# Editing a minibinder against Prevotella RteC

The target is the RteC protein from Prevotella, and the sequence shown may represent one domain of it. The site is a largely helical surface with adjoining loops and a strand, where hydrophobic side chains lie among charged ones.

Target sequence: MDKKVNIVIKAAQFWTQEEEDRLIKRIVDNFYDLINRSEEEGLYWTGLKCDLIDLAHMVWESGALRDRCGRPMDFQTIVRHICRVLHVREPCNPSSVISSVRARKNVRVGPLRERYLQLISKANIQDPMRLEIRRGWK

Starting sequence of the 69-residue minibinder: SREELIEQLVALLYEQAGDDEELNREIEAVRERAKGVSPEQLAFYIEYAIDTGSAEYALRVIRVSIENQ

In silico complex, binder last:
Amino acid sequence: MDKKVNIVIKAAQFWTQEEEDRLIKRIVDNFYDLINRSEEEGLYWTGLKCDLIDLAHMVWESGALRDRCGRPMDFQTIVRHICRVLHVREPCNPSSVISSVRARKNVRVGPLRERYLQLISKANIQDPMRLEIRRGWK
Amino acid sequence: SREELIEQLVALLYEQAGDDEELNREIEAVRERAKGVSPEQLAFYIEYAIDTGSAEYALRVIRVSIENQ
Repeated sequence: MDKKVNIVIKAAQFWTQEEEDRLIKRIVDNFYDLINRSEEEGLYWTGLKCDLIDLAHMVWESGALRDRCGRPMDFQTIVRHICRVLHVREPCNPSSVISSVRARKNVRVGPLRERYLQLISKANIQDPMRLEIRRGWK
Repeated sequence: SREELIEQLVALLYEQAGDDEELNREIEAVRERAKGVSPEQLAFYIEYAIDTGSAEYALRVIRVSIENQ
């Protein structure tokens, strides 16, 4: 049960299922666009590493990314590929990162989903994930 | 008031930017462009800058948000 507790930003605590689904679809579309690119394309993640891993976990839960056999790509494979493309050091244990994020251990900001929905609604930013990606060096 | 929120935002960003001349230039641009921004959005920008602790990250969001108005 995801209840509103300890939200850092003073914004609306609840989002419709449609709003959440739309955000997830944008994230999935971004991963679909990025996942098979070369690291030589010069794309860099400028956001929090734990946020990138959390995003990958959401994509994995959706089942939308498939391997060539048509089976959902596993979590570690998604993490490995997106980290390579965006020049992030791959964590040794991505599941441990997720556990820490979900328990709010050593995470100084509020939940990623809430922060992104706030950027969409309060800052008129249609695709928050793309702001965390910089083209070119450096 | 709107003006008070703009000055709070600008002061916070200057504190985070320190002596970075490029960031300071961007902060002054934000001061001018923020005059048309609602108090609700300005309050959000302040909280976002606090949460990130980085004038560079906050300005990235704020600049795009103002441009999308």

All structures and outcomes here are computed predictions, and none has been measured.

The starting binder meets the target through helices 3 and 4. On helix 3, Phe44 rests against target Gln118, Leu119, Lys122 and Ala123, while Gln41 hydrogen-bonds to the Lys122 backbone. On helix 4, Val61 and Val64 cover target Ile125 and Leu131, Ser65 and Asn68 bond to the target backbone, and Glu56 and Arg60 lie near target Arg134. Each design is made from, and compared with, the best one so far, called the template.

## Helix 3 and surrounding positions

Design 1, with D51E, should bind the target about as avidly as the template. Position 51, on binder helix 3, has no stable contact with the target as either aspartate or glutamate. The edit keeps the negative charge and adds a methylene group, but the extra reach finds no partner in this model. The starting binder remains the template.

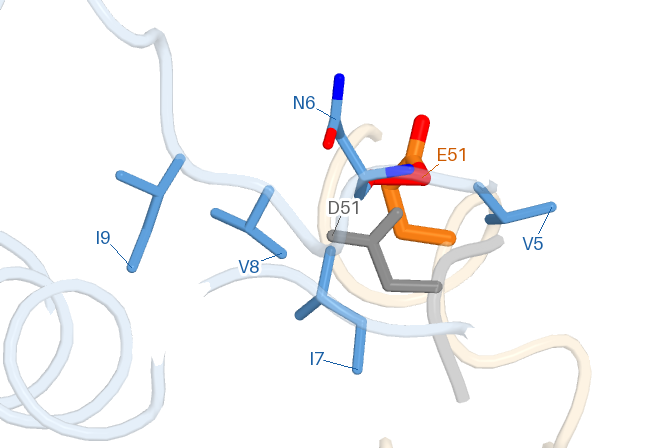
D51E is shown with target Val5, Asn6, Ile7, Val8 and Ile9, with the old side chain in gray, the new one in orange and target residues in blue. In every panel, a dashed line is a polar contact in that particular model; a bond that most other predictions lack is treated as absent in the text.

Design 2 combines E40W and D51M, a probable impairment of predicted binding. Both lie on helix 3. Position 40 stays out of contact, whereas Met51 lies against target Arg115 and Gln118, which the aspartate did not engage. The binder shifts, so that its Val64 gains target Ile125 and its Phe44 loses target Leu119. The new packing may not repay the disturbance around Phe44, although neither edit can be singled out. Both are dropped.

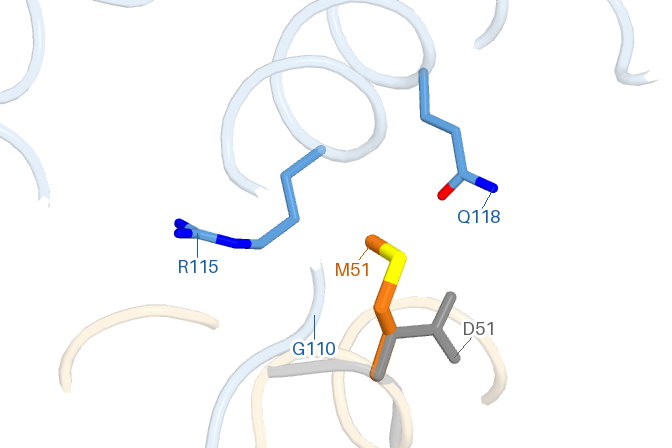
D51M is shown with target Gly110, Arg115 and Gln118, with the old binder laid onto the new pose.

In design 3, T52M and R63N together greatly raise predicted binding. On helix 3, Thr52 had no lasting contact, and the longer Met52 just grazes target Val109. Position 63, on helix 4, is out of contact before and after, while binder Val64 gains packing against target Ile125. A flexible nonpolar side chain plausibly suits Val109, and losing an arginine may help near a site with several basic residues. These modest changes do not fully explain so large a gain, and the credit cannot be divided. Design 3 becomes the template.

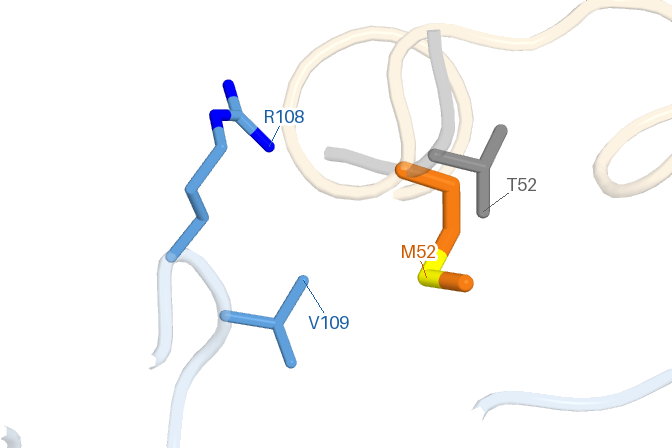
T52M is shown with target Arg108 and Val109.

Design 4 carries L12E, Q41L and E47A, and its predicted binding is much weakened relative to the template. Leu41 cannot make the side-chain hydrogen bond that Gln41 offered to the backbone of target Lys122, and it only brushes Lys122 and Ala123. Positions 12 (helix 1) and 47 (helix 3) remain out of contact, though replacing a leucine with a charged residue could unsettle the binder's fold. The pose moves: binder Val61 loses target Leu119 and Ile125, binder Arg60 trades target Thr46 for the Leu131 backbone, and binder Tyr57 engages target Glu132. Any of the edits could be responsible, and none is kept.

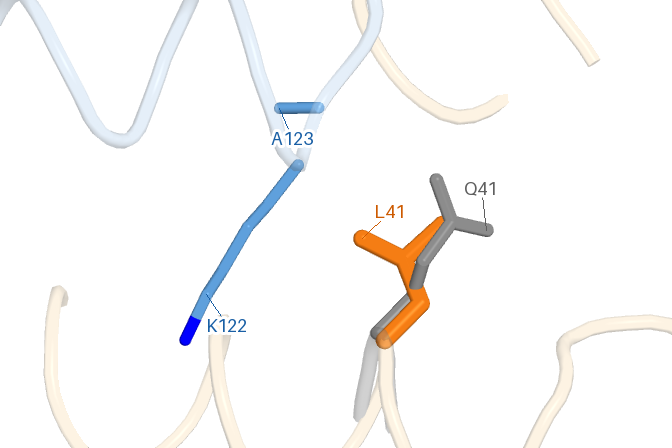
Q41L is shown with target Lys122 and Ala123, with the old binder laid onto the new pose.

Design 5 changes the binder by F44I, and a severe impairment of binding is predicted to follow. In the template, the Phe44 ring spans target Gln118, Leu119, Lys122 and Ala123. With isoleucine, the binder cannot be placed reliably, so no new contacts can be described. Isoleucine is nonpolar too, but shorter and branched close to the backbone, which suggests that this patch needs the ring's breadth as well as its hydrophobicity. Phe44 stays.

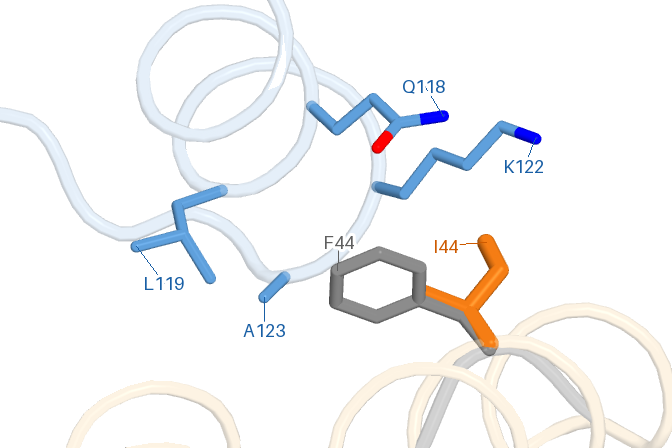
F44I is shown with target Gln118, Leu119, Lys122 and Ala123, with the variant laid onto the earlier design's pose.

## Charged and aromatic positions in and around the interface

Design 6, with E26R, should bind less avidly than the template. The edit reverses a charge on helix 2, where neither side chain holds a contact with the target. Elsewhere, binder Arg60 loses its hydrogen bond to target Thr46. Added positive charge might be unfavorable near this site, but the contacts do not show how the effect arises. The edit is discarded.

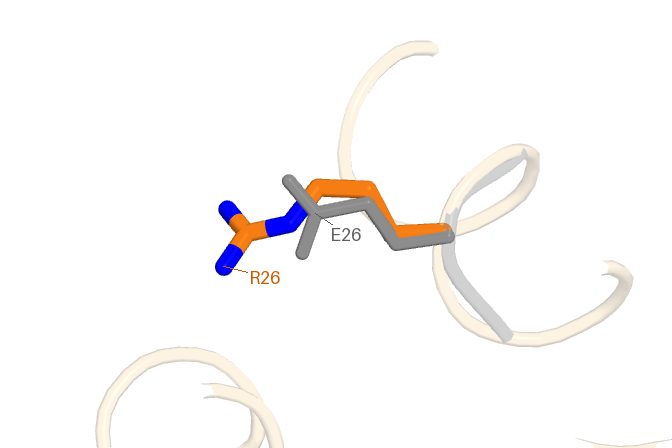
E26R is shown with the old binder laid onto the new pose and no target residue close enough to be drawn.

Design 7 brings together Y45R, E56R and Y57L, a probable large impairment of modelled binding. In the template, Tyr57 on helix 4 lightly touches target Thr46, Gly47 and Leu48. Tyr45 on helix 3 has no stable target partner, nor does Glu56, despite its salt bridge to target Arg134 in the starting model. The variant yields no trustworthy pose. The added arginines could repel the basic site, or losing the tyrosines could alter the binder's own packing, and these explanations cannot be separated. The template stands.

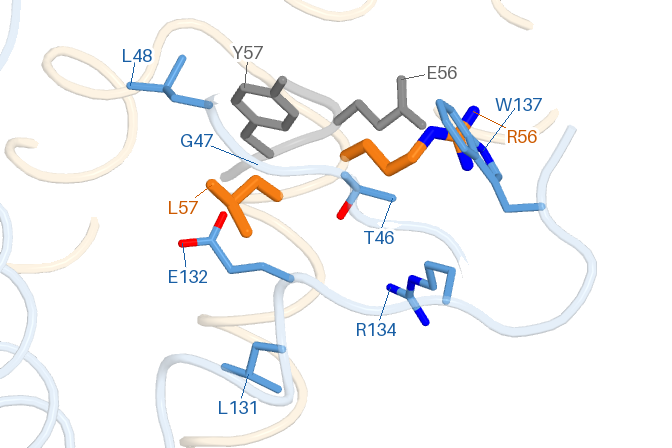
Y57L and E56R are shown with target Thr46, Gly47, Leu48, Leu131, Glu132, Arg134 and Trp137.

In design 8, F44T lowers predicted binding. Threonine keeps the contact with target Lys122 but gives up Gln118, Leu119 and Ala123. As with isoleucine, a small branched side chain appears unable to cover what the ring covers. The penalty is milder than for the more hydrophobic isoleucine, so hydrophobicity alone seems a poor guide here. Phe44 is again retained.

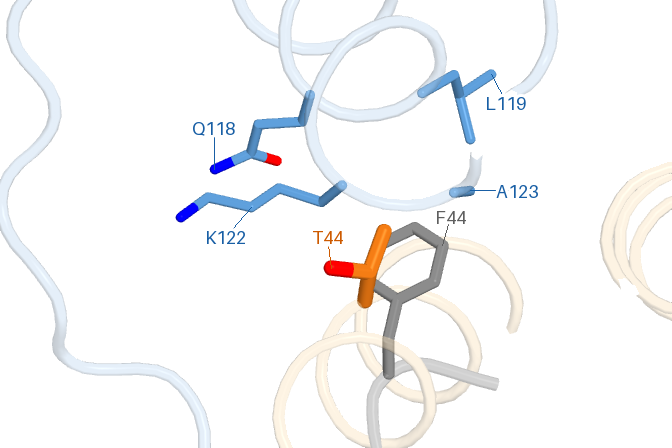
F44T is shown with target Gln118, Leu119, Lys122 and Ala123.

## The polar side chains of helix 4

Design 9 carries S65D, and its predicted binding is sharply weakened relative to the template. Ser65 hydrogen-bonds to the backbone of target Ala123 and fits against Ala123 and Ile125. Asp65 keeps only the packing with Ala123, and the backbone of binder Asn68 loses its bond to target Asn124. A serine hydroxyl can donate a hydrogen bond to a backbone carbonyl, whereas a charged aspartate cannot and is costly to bury. The position therefore seems to need a small, neutral donor, and the edit is dropped.

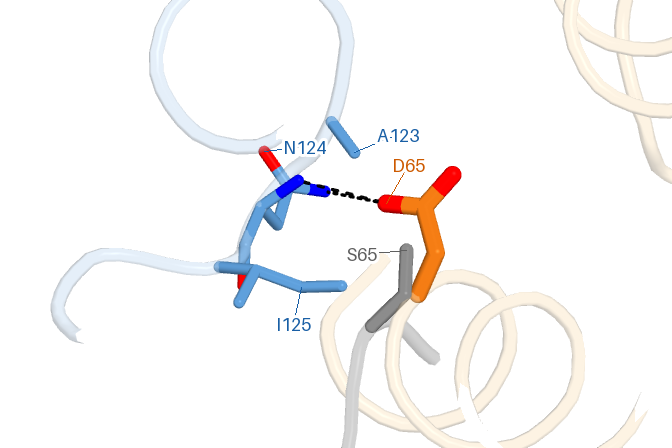
S65D is shown with target Ala123, Asn124 and Ile125.

Design 10 alters the binder by R60E, and the expected result is a large loss of binding. Arg60 hydrogen-bonds to target Thr46 but sits near the like charge of target Arg134. Glutamate forms no salt bridge with Arg134, loses the Thr46 bond and only skims target Leu131, while binder Val61 parts from target Ile125. The arginine's reach and hydrogen bonding apparently outweigh any repulsion, so nearby like charges are not always worth removing. Arg60 stays.

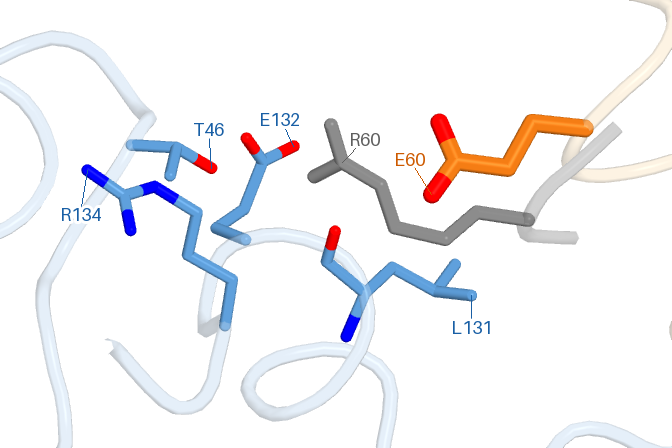
R60E is shown with target Thr46, Leu131, Glu132 and Arg134.

Design 11, with E56A, should bind far less avidly than the template. Neither Glu56 in this template nor Ala56 has a persistent target contact, but binder Arg60 switches its hydrogen bond from target Thr46 to the Leu131 backbone. Glu56 lies one helical turn from Arg60 and may help orient it or offset the positive charge near target Arg134. This is an inference, since direct contacts do not account for the size of the loss. Glu56 is kept.

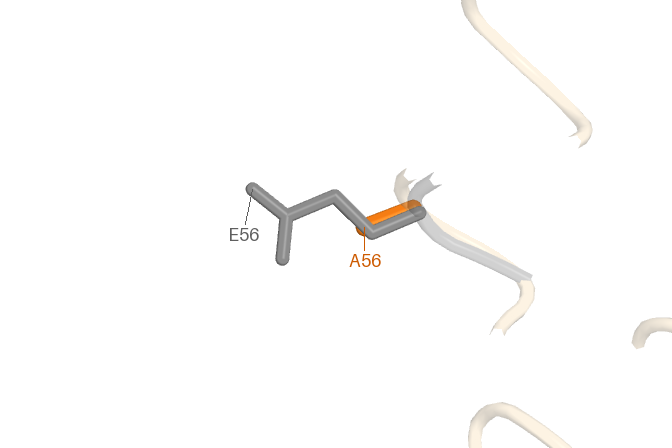
E56A is shown with the old binder laid onto the new pose and no target residue near enough to be drawn.

## The end of helix 3 and the periphery

Design 12 combines Q8R, P39A and Y48N, a probable improvement in predicted binding. On helix 3, Tyr48 leaned against target Leu119, which the smaller Asn48 hardly reaches. Positions 8 (helix 1) and 39 (helix 3) do not engage the target before or after. The contacts leave the gain unexplained, and no single edit can claim it, although a ring at position 48 appears dispensable in this combination. Design 12 becomes the template.

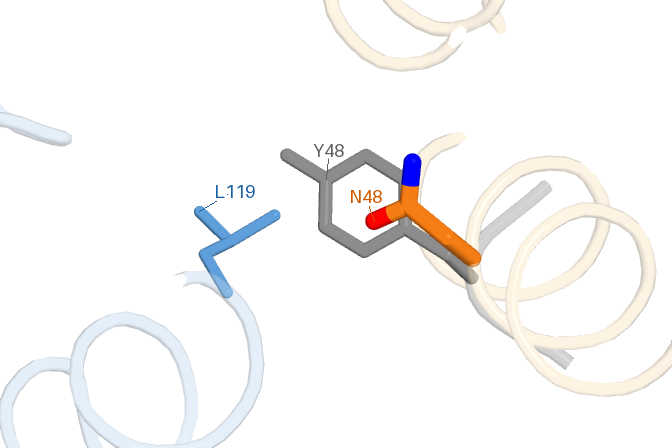
Y48N is shown with target Leu119.

In design 13, D51E raises predicted binding. Asp51 makes only glancing contact with target Val109 in this template. Glu51 packs against target Val109 and Arg115 and hydrogen-bonds to the Gly110 backbone, while binder Met52 also gains contact with Arg115. The extra methylene plausibly lets the carboxylate reach the loop, with a favorable positive charge nearby. The same edit was neutral in design 1, so its value appears to depend on the edits adopted since. Design 13 becomes the template.

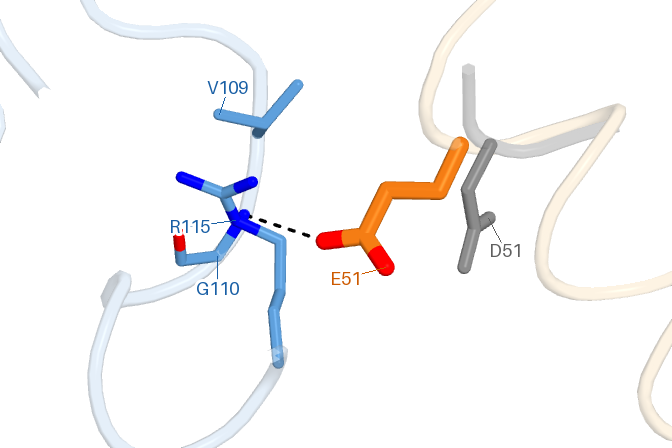
D51E is shown with target Val109, Gly110 and Arg115.

Design 14 carries E47S, M52E and V64E, and its predicted binding is greatly weakened relative to the template. Position 47 remains out of contact. Glu52 exchanges the methionine's packing against target Val109 and Arg115 for a salt bridge with Arg115 and a bond from its own backbone to target Arg108. On helix 4, Glu64 lies against target Ile125 and Leu131 as the valine did, and binder Tyr57 gains contact with Leu131. Placing a charge on that hydrophobic patch may cost more than the salt bridge returns, but the edits are not isolated. None is carried forward.

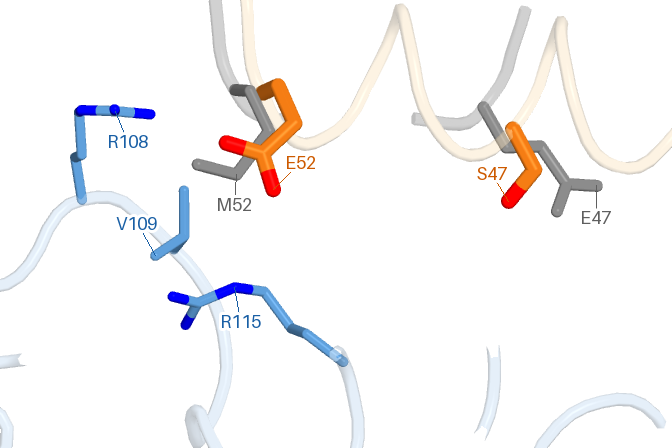
M52E and E47S are shown with target Arg108, Val109 and Arg115.

Design 15 changes the binder by E51Q and N68S, and impaired binding is predicted to follow. Neutral Gln51 loses the contacts with target Val109, Gly110 and Arg115, and bonds through its backbone to target Arg108. At the end of helix 4, Ser68 keeps the bond from its backbone to target Asn124 but lacks the asparagine's packing and side-chain bond. Binder Gln41 loses its bond to target Lys122, and binder Val61 leaves target Ile125. New contacts from binder Tyr57 to target Glu132, and from binder Arg60 to target Arg130 and Leu131, apparently do not compensate. Either edit could contribute, and both are dropped.

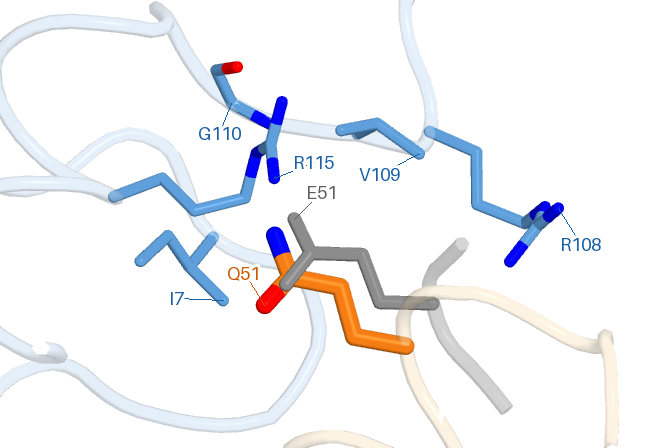
E51Q is shown with target Ile7, Arg108, Val109, Gly110 and Arg115.

Design 16, with A34L, should bind about as avidly as the template. Neither alanine nor leucine engages the target from this helix 2 position, so the extra bulk seems simply to be tolerated. Binder Tyr57 gains packing against target Leu131 without evident benefit, and the template is unchanged.

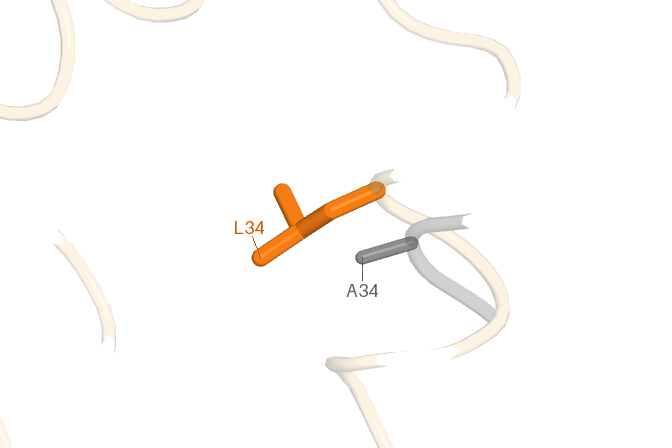
A34L is shown with no target residue close enough to be drawn.

## The interface as a whole

The best overall is design 13, which carries Q8R, P39A, Y48N, D51E, T52M and R63N. It is predicted to bind far better than the starting binder, and its interface is modelled with confidence.

Final sequence: SREELIERLVALLYEQAGDDEELNREIEAVRERAKGVSAEQLAFYIENAIEMGSAEYALRVINVSIENQ

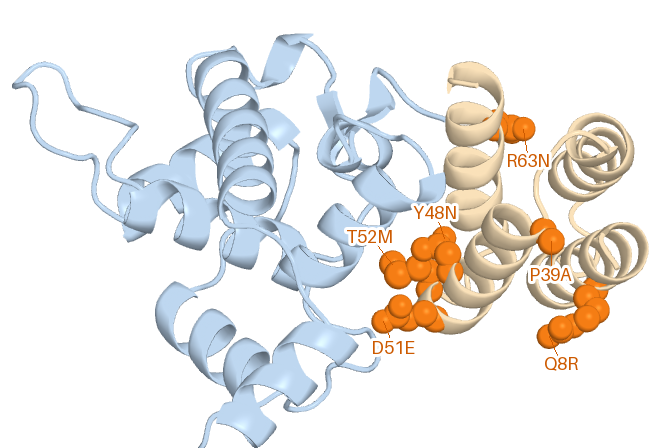
The final complex is shown with the target in pale blue, the binder in pale orange and the side chains that differ from the start as orange spheres.

The predictions favor a broad aromatic side chain at binder position 44, covering target Gln118, Leu119, Lys122 and Ala123, together with nonpolar residues at 61 and 64 against target Leu119, Ile125 and Leu131. Around this core, they favor neutral side chains that bond to the target backbone from Lys122 to Asn124. The support is clearest for a small donor at 65, since binder Gln41 and Asn68, like Val64, are edited only in combinations, and Val61 is never edited.

Beside target Val109, Gly110 and Arg115, the predictions favor glutamate at binder position 51, given the other retained edits, which include methionine at 52. Near target Arg134 they favor keeping both Glu56 and Arg60 of the binder. In the final model, Glu56 forms a salt bridge with Arg134, while Arg60 packs against it and bonds to the target Leu131 backbone, so the earlier bond to Thr46 does not appear essential.

The predictions argue against small branched residues at binder position 44, acidic residues at 60, 65 and possibly 64, removal of the acid at 56, and charge reversal at 26.